# Reading mutations in an antibody against the toxin CcdB

The target is the toxin CcdB from Reyranella: MQLEVFANPLPRARRAFPYVVVLQSDISVQGSERIITFLAARSQVASVVGRLTPIVEFAGKEFVVLMPWMTSVPVSELRTPVADLRGFRDRIVDAIDWLFLDI

The starting binder is an antibody Fv: VH: EVQLVESGGGLVKPGGSLKLSCAASGFTFDLDYISWVRQTPEKRLEWVATILVIVGIIYYPDSVKGRFTISRDNAKNSLYLQMSSLRSEDTAMYYCAREDIMGYDSSDEDYWGQGTSVTVSS VL: EIVLTQSPALMAASPGEKVTITCSVSLSDDDDLYFWYQQKSETSPKPWIYGASNKMSGVPVRFSGSGSGTSYSLTISSMEAEDAATYYCQQRTAKTYTFGGGTKLEIK

The predicted pose of the binder on its target:
Amino acid sequence: MQLEVFANPLPRARRAFPYVVVLQSDISVQGSERIITFLAARSQVASVVGRLTPIVEFAGKEFVVLMPWMTSVPVSELRTPVADLRGFRDRIVDAIDWLFLDI
Amino acid sequence: EVQLVESGGGLVKPGGSLKLSCAASGFTFDLDYISWVRQTPEKRLEWVATILVIVGIIYYPDSVKGRFTISRDNAKNSLYLQMSSLRSEDTAMYYCAREDIMGYDSSDEDYWGQGTSVTVSS
Amino acid sequence: EIVLTQSPALMAASPGEKVTITCSVSLSDDDDLYFWYQQKSETSPKPWIYGASNKMSGVPVRFSGSGSGTSYSLTISSMEAEDAATYYCQQRTAKTYTFGGGTKLEIK
């Protein structure tokens, strides 16, 4: 489940951000919630993309990972994954390290 | 308590400019759509502009595109609507409205201000 | 261009009558959201129904919303004098917000 992409379960947010990515490690699974963040189409972001908002790609399109706005959702709301972002693990983990550890 | 207060309306001649303010209290702009909506003298509701605050992307209908601009002042927790090249059909009561995008169909996600009046007349 | 057509534009109802107001939408996507507003004179429009069928806090149980795709309705099961108002439907997409022309509901 970690670094897999799902349809956004939040109805109002889904209008803007059709997809989310799971950030929570599969080994840390303990409850019914999963930590996710939104994927914004690159054309949708007006400002400079930075270290906290890495760029990823799937289905021929580029997306910005909105790392500072991560949240949790019920795991029951995360149905069939639509993509896998494990190829972008290093830049996603770098953004997490920068956000929390200032490294 | 969430409040939105519009100000800056008034009388202006065709071709003139006006800057409206939307001041928020009880919340800070974050994961929101914030919209300007106007009501004409004929009581039609017309969408004017929306900002998706988290990414800063702004949307306008063709009727105002190129004439109206949203800007933001985080220090004052306010949004502005800069209107230029004003026309008589821009005469309306202008409302600022909030939509919180994080909710699961909760009734507390929508709120409208009281409005500010704009009259464009020779 | 998206157009929302409300019907009727004007109607009157006696106390106790069932009232149905319709909203036809020219283009709809599964992710689009639908809303109803109530407006009485001299006040701003009040959010009334959200997500097509969910009532805002304080909305009487006699109100209901329904619909899917391109067809939506607001129903008052038993008209009361305080329900006299103008009602607007609204569609929200990712990029656009579109209102219907309104339905003015009067009490007989």
């Amino acid at each position: 489940m970690q670094l897999e992409v799902f349809a956004n379960p939040l109805p109002r947010a889904r209008r803007a951000f059709p997809y989310v990515v799971v950030l929570q490690s599969d080994i840390s699974v303990q409850g019914s919630e999963r930590i996710i963040t939104f994927l914004a189409a690159r054309s949708q972001v007006a400002s400079v993309v930075g270290r906290l908002t890495p760029i990823v790609e799937f289905a021929g399109k580029e997306f910005v990972v909105l790392m500072p706005w991560m949240t949790s959702v019920p795991v029951s709301e995360l149905r069939t994954p639509v993509a896998d972002l494990r190829g972008f693990r290093d830049r996603i983990v770098d953004a997490i390290d920068w956000l929390f550890l200032d490294i | 308590e969430v409040q939105l207060v519009e100000s800056g309306g008034g009388l202006v001649k065709p071709g003139g400019s006006l800057k409206l303010s939307c001041a928020a209290s009880g919340f800070t702009f974050d994961l929101d759509y914030i919209s300007w909506v106007r009501q004409t003298p004929e009581k039609r509701l017309e969408w004017v502009a929306t900002i998706l605050v988290i990414v800063g992307i702004i949307y306008y209908p063709d009727s105002v595109k190129g004439r109206f601009t949203i800007s933001r002042d985080n220090a004052k927790n306010s949004l502005y609507l800069q209107m230029s090249s004003l026309r008589s059909e821009d005469t309306a009561m202008y409302y600022c409205a909030r939509e919180d995008i994080m909710g699961y169909d909760s009734s507390d996600e929508d709120y409208w201000g009281q409005g500010t009046s704009v009259t464009v007349s020779s | 261009e998206i157009v929302l057509t409300q019907s009727p534009a004007l109607m009157a109802a006696s106390p106790g009558e069932k009232v149905t107001i319709t909203c036809s939408v020219s283009l709809s996507d599964d992710d689009d959201l639908y809303f109803w507003y109530q407006q009485k004179s001299e006040t701003s429009p009040k959010p009334w129904i959200y997500g097509a069928s969910n009532k805002m806090s304080g909305v009487p149980v006699r109100f209901s919303g329904s619909g899917s795709g391109t067809s939506y309705s607001l129903t008052i099961s038993s008209m009361e004098a305080e329900d006299a108002a103008t009602y607007y439907c609204q569609q929200r997409t990712a990029k656009t917000y579109t209102f219907g022309g309104g339905t003015k509901l009067e009490i007989k």

Antibody residues carry H: for the heavy chain or L: for the light chain, and target residues have no prefix. Numbering runs sequentially along each chain shown.

The site on CcdB combines a positively charged helical stretch, containing Arg12, Arg14 and Arg15, with a hydrophobic surface that includes Leu10, Phe17, Phe38, Leu66 and Trp69. Every structure and binding outcome here is computed rather than measured by experiment. Each design is compared with the reference, the design predicted to be best so far, which is initially the starting antibody.

## H:I101P

What happens when proline replaces H:Ile101 in CDR-H3? The design ranks far worse, and the reference stays.

H:Ile101 rests against Ala13, and their backbones share a hydrogen bond. With proline, the antibody cannot be placed reliably on the target, so there are no new contacts to read. Proline's ring restricts the backbone, which may keep this loop from adopting a shape that fits the helix.

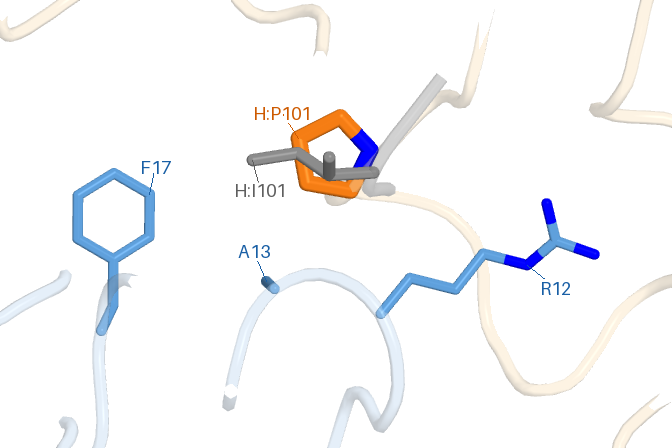
H:I101P is shown with the old side chain in gray, the new one in orange, and target residues Arg12, Ala13 and Phe17 in blue. Only one of the repeated predictions is pictured each time, with dashes for its possible hydrogen bonds; some don't hold up in repeat predictions, and the text doesn't count them.

## H:M102L

How does leucine compare with H:Met102, the next residue in CDR-H3? Predicted affinity is about the same, and methionine is kept.

Methionine lies against Leu10, Phe38 and Thr71, while leucine reaches only Phe38. Packing also lapses between H:Ile54 and Phe17 and between H:Glu109 and Arg12. The tolerance suggests that a hydrophobic side chain on Phe38 supplies much of what this position offers.

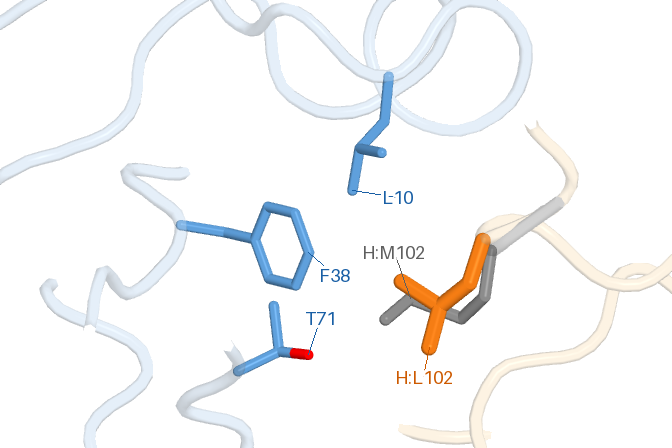
H:M102L is shown beside Leu10, Phe38 and Thr71.

## L:Y97R

What does arginine do in place of L:Tyr97 in CDR-L3? It is strongly disfavored by the calculation and is dropped.

The tyrosine forms a hydrogen bond with Arg15, whereas the mutant yields no dependable model of the complex. A likely reason is charge: the mutation replaces a neutral partner of Arg15 with a positive one, where L:Arg92 already brings positive charge close.

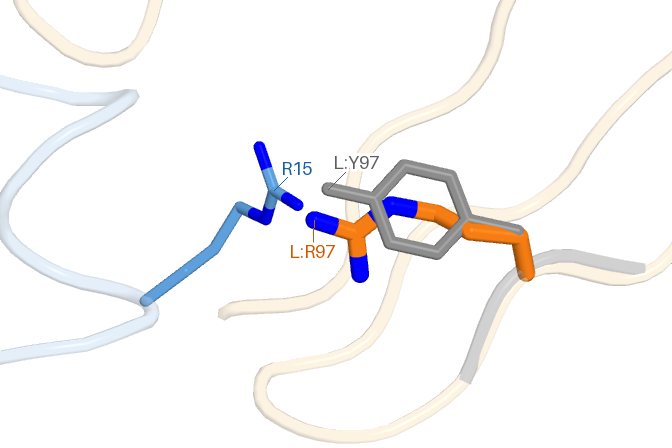
L:Y97R is laid onto the earlier design's pose, next to Arg15.

## H:G103D

What if H:Gly103 in CDR-H3 becomes aspartate? The ranking hardly moves, so glycine remains.

Glycine has no consistent contact with CcdB, and aspartate only grazes Arg12. Although the charges are complementary, no salt bridge forms. Merely putting an acid near an arginine seems to add little.

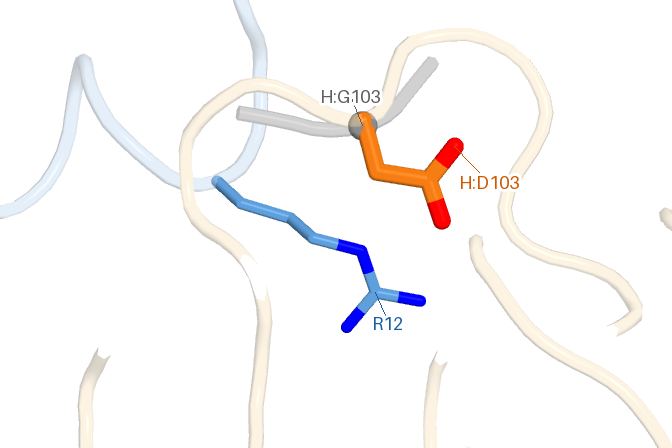
H:G103D is shown with Arg12.

## H:L31M

How does the antibody fare with methionine at H:Leu31 in CDR-H1? Predicted affinity is higher, and this design becomes the reference.

Leucine touches only Trp69. Methionine keeps that contact and extends to Phe17 and Phe38, while H:Val55 gains packing against Gln44. Methionine's longer, unbranched chain and polarizable sulfur suit aromatic surroundings, so it probably fills the space among these rings more completely.

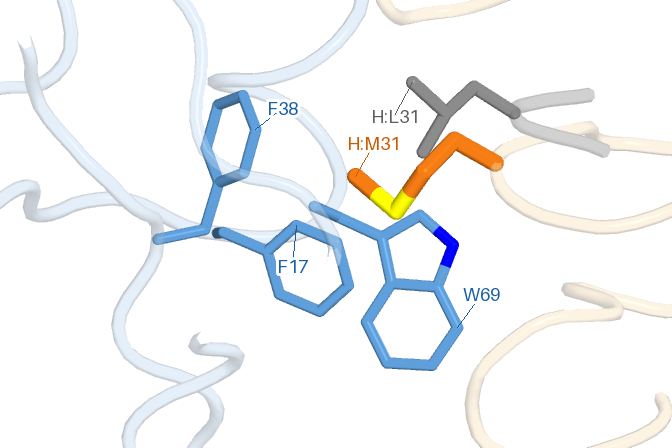
H:L31M is shown among Phe17, Phe38 and Trp69.

## H:D110E

What follows from lengthening H:Asp110 in CDR-H3 to glutamate? The mutation is predicted to impair binding and is not kept.

Aspartate makes a salt bridge with Arg12, but glutamate finds no lasting partner on the target. L:Phe35 also loses Arg12, L:Leu33 loses Pro11, and H:Val55 loses Gln44. Since the charge is unchanged, the extra methylene presumably moves the carboxylate out of position.

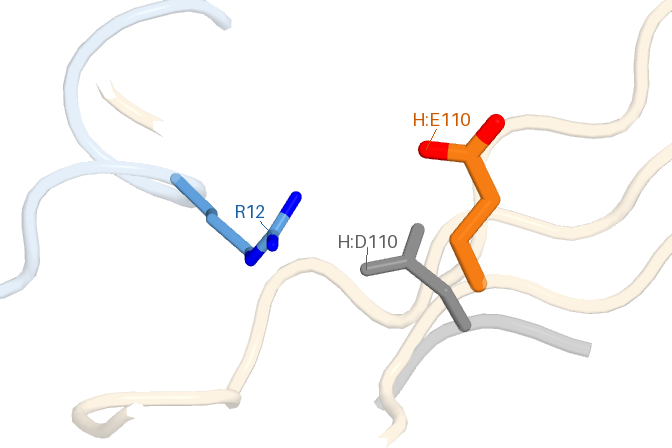
H:D110E is shown alongside Arg12.

## L:L33Q

How does glutamine serve in place of L:Leu33 in CDR-L1? The change is computed to be unfavorable, and leucine stays.

Leucine sits against Pro11, Arg12 and Arg15. Glutamine forms hydrogen bonds with Arg15 and the backbone of Pro11, but retains packing only with Arg15. Elsewhere, H:Ile101 loses packing with Arg12 and Ala13, as does H:Val55 with Gln44. A polar group must shed water to enter an interface, and the new bonds may not repay both that cost and the lost packing.

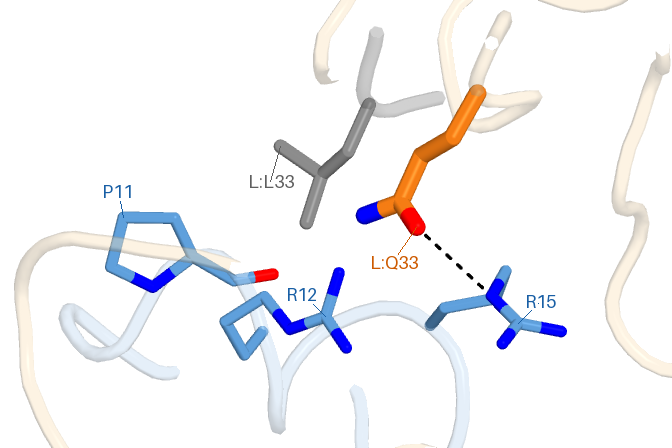
L:L33Q is shown with Pro11, Arg12 and Arg15.

## H:M31Y

What happens when H:Met31 in CDR-H1 becomes tyrosine? The design ranks worse, so methionine carries forward.

Tyrosine holds on to Trp69 but gives up Phe17 and Phe38, recalling the original leucine. H:Tyr33 and H:Leu52 both lose Ala16, and H:Val55 trades Gln44 for Leu66. An aromatic patch does not necessarily call for another ring, and this rigid one apparently cannot follow methionine's path.

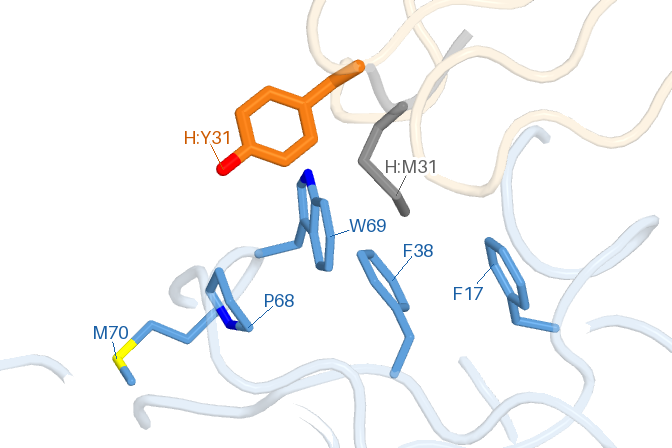
H:M31Y is shown near Phe17, Phe38, Pro68, Trp69 and Met70.

## L:T93S

What is the effect of trimming L:Thr93 in CDR-L3 to serine? Predicted affinity is lower, and the reference stands.

Both residues bond to Arg15 through their own backbone. H:Tyr33 gains a hydrogen bond to the backbone of Ala16, while H:Val55 loses Gln44. These contacts do not clearly explain the result, though threonine's branched side chain may help hold the loop in shape.

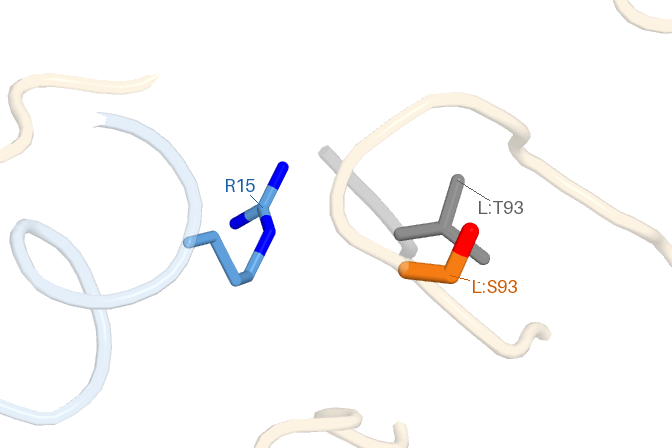
L:T93S is shown beside Arg15.

## L:L33M

How does methionine compare with L:Leu33 in CDR-L1? It is disfavored by the calculation and is set aside.

Methionine preserves the packing with Pro11 and Arg12 but loses Arg15. Hydrophobic character alone therefore seems insufficient. Arginine has a nonpolar stem, and leucine's forked shape may let it lean on Arg12 and Arg15 together.

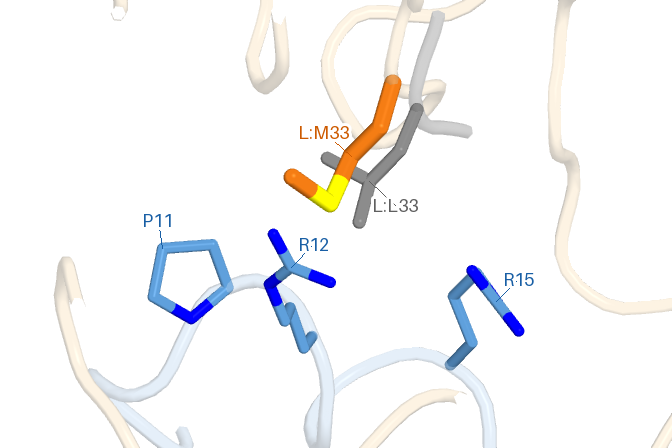
L:L33M is shown near Pro11, Arg12 and Arg15.

## H:I101L

What comes of exchanging H:Ile101 in CDR-H3 for its isomer, leucine? The mutation is predicted to improve binding, and it joins H:L31M in the new reference.

In the outgoing reference, isoleucine touches Arg12, Ala13 and Phe17 and shares a backbone hydrogen bond with Ala13. Leucine keeps only the packing with Arg12 and Ala13. L:Leu33 also loses Pro11, and H:Val55 loses Gln44, so added contact cannot explain the gain. One possible contribution is that L:Arg92 no longer lies close to Arg15, which would ease repulsion between them.

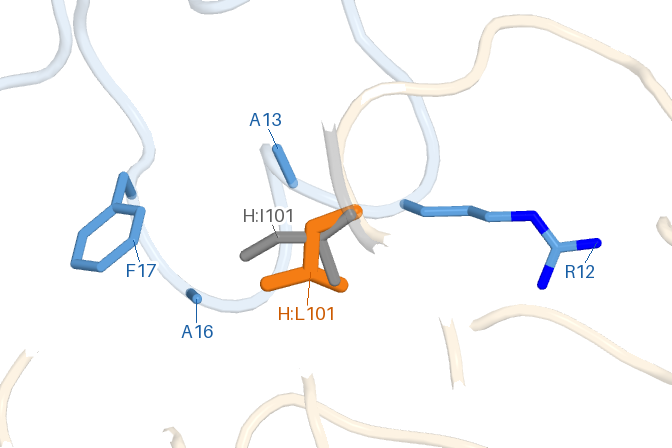
H:I101L is shown with Arg12, Ala13, Ala16 and Phe17.

## H:Y104I

What if isoleucine replaces H:Tyr104 in CDR-H3? This design ranks worse, and tyrosine is retained.

In the reference, tyrosine spreads across Leu10, Val73 and Pro74. Isoleucine merely brushes Ser72, although L:Leu33 regains Pro11. The ring's reach and broad face probably cover this nonpolar patch in a way that a short, branched chain cannot.

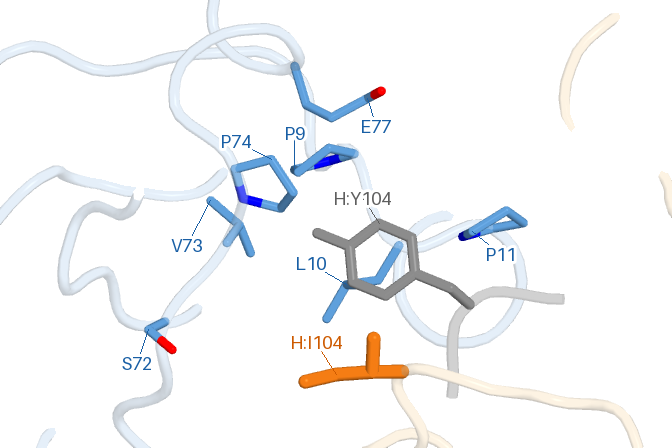
H:Y104I is shown with target residues including Leu10, Ser72, Val73 and Pro74.

## L:L33F

How does phenylalanine fare at L:Leu33 in CDR-L1? Predicted affinity is far lower, leaving the reference unchanged.

Leucine now rests on Arg12 and Arg15, whereas phenylalanine meets Pro11 and Arg12. L:Arg92 again comes close to the like-charged Arg15. H:Asp30 loses packing with Trp69 and H:Glu99 with Arg12, though H:Val55 recovers Gln44. Like methionine, the ring misses Arg15, and its bulk may also unsettle the surrounding interface.

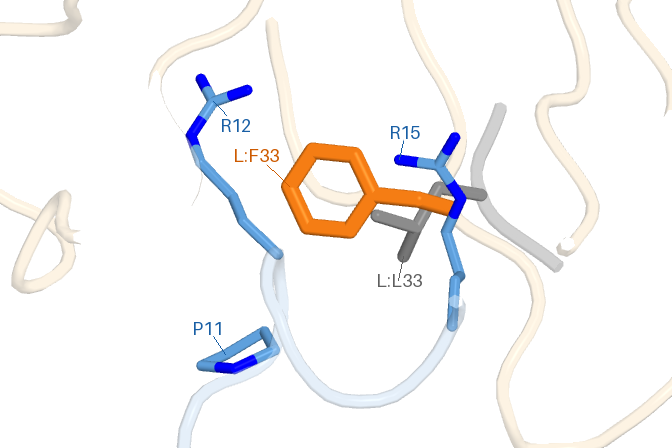
L:L33F is shown alongside Pro11, Arg12 and Arg15.

## H:I54F

What does phenylalanine do in place of H:Ile54 in CDR-H2? It is computed to be highly unfavorable, so isoleucine stays.

Isoleucine nestles among Phe17, Leu66 and Trp69, but phenylalanine touches only Trp69. H:Leu52 loses Ala16, L:Arg92 approaches Arg15, and L:Leu33 picks up Pro11. The ring is plausibly too large or too flat for the space that isoleucine occupies.

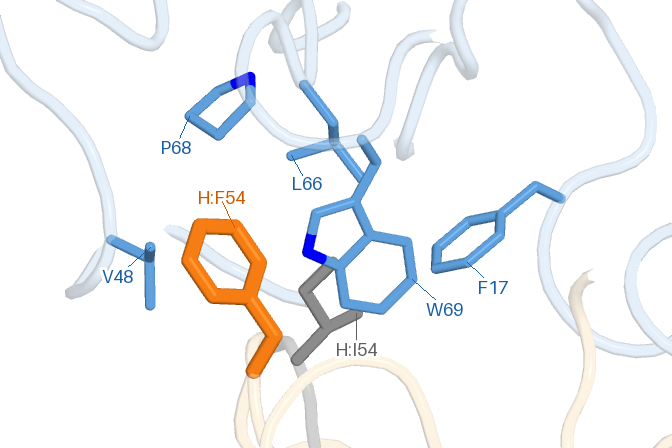
H:I54F is shown near Phe17, Val48, Leu66, Pro68 and Trp69.

## H:L52W

What happens when H:Leu52 in CDR-H2 becomes tryptophan? The mutation is predicted to impair binding severely and is discarded.

Leucine lies against Ala16 and Phe17. With tryptophan, the modelled complex is too uncertain for its contacts to be interpreted. A reasonable inference is that the large indole ring has no room here.

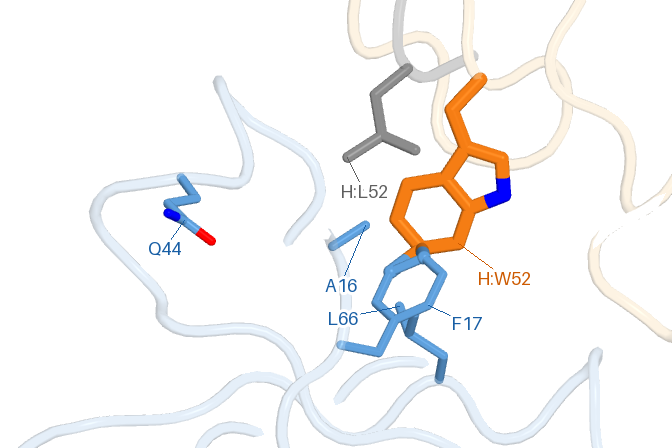
H:L52W is shown with Ala16, Phe17, Gln44 and Leu66.

## L:D31E

How does glutamate compare with L:Asp31 in CDR-L1? The calculation shows no clear preference, and aspartate remains.

Aspartate both packs against Arg14 and forms a salt bridge with it. Glutamate keeps the packing without the bridge, while H:Val55 regains Gln44. Either this salt bridge contributes little, or small adjustments elsewhere offset its loss.

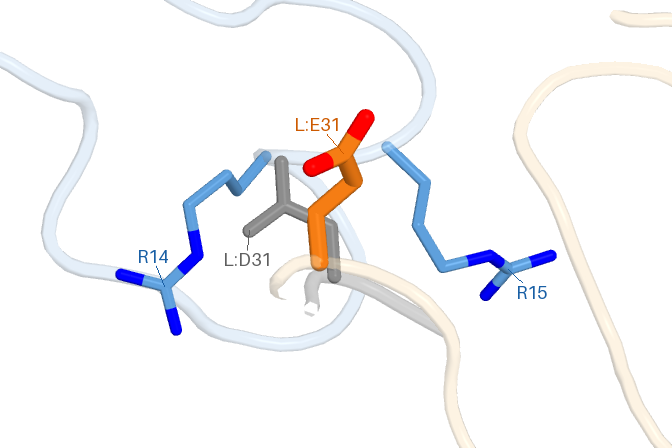
L:D31E is shown beside Arg14 and Arg15.

## The final design and what CcdB wants

The best design carries H:L31M/H:I101L and ranks far better than the starting antibody.

Its sequence is: VH: EVQLVESGGGLVKPGGSLKLSCAASGFTFDMDYISWVRQTPEKRLEWVATILVIVGIIYYPDSVKGRFTISRDNAKNSLYLQMSSLRSEDTAMYYCAREDLMGYDSSDEDYWGQGTSVTVSS VL: EIVLTQSPALMAASPGEKVTITCSVSLSDDDDLYFWYQQKSETSPKPWIYGASNKMSGVPVRFSGSGSGTSYSLTISSMEAEDAATYYCQQRTAKTYTFGGGTKLEIK

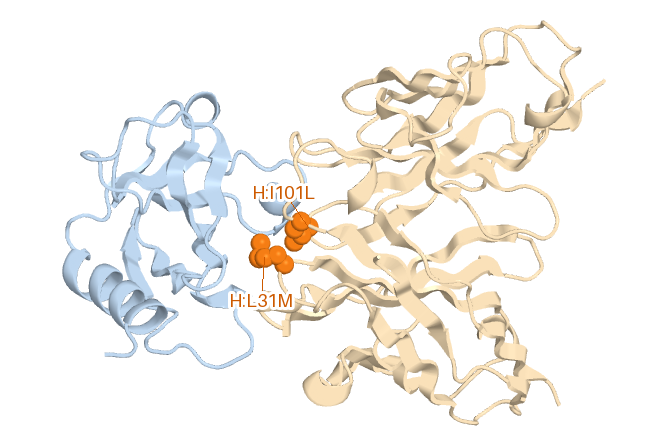
The final complex is shown with CcdB in pale blue, the antibody in pale orange, and the side chains changed by H:L31M/H:I101L as orange spheres.

On the hydrophobic surface, the predictions favor nonpolar side chains of particular shapes. Flexible H:Met31 spans Phe17, Phe38 and Trp69, while compact H:Leu52 and H:Ile54 fit around Phe17. The aromatic replacements tried at these positions all rank worse. A ring is preferred at H:Tyr104, which covers Leu10, Val73 and Pro74, and either methionine or leucine serves against Phe38 at H:102.

Along the basic helix, the predictions favor precisely placed acids and neutral hydrogen-bond partners. These include the short H:Asp110 for Arg12, and L:Tyr97 and L:Thr93 for Arg15. H:Glu99 forms salt bridges with both arginines, though no mutation tests it, and the position facing Arg14, L:31, accepts either acid. Leucine is the preferred residue among those tried at H:101, against Arg12 and Ala13, and at L:33, against Arg12 and Arg15.

The calculations argue against proline at H:101, extra positive charge beside Arg15, a longer acid at H:110, and polar, longer or bulkier replacements for L:Leu33. Across this site, predicted binding appears to depend on a side chain's length and shape as well as its chemical class.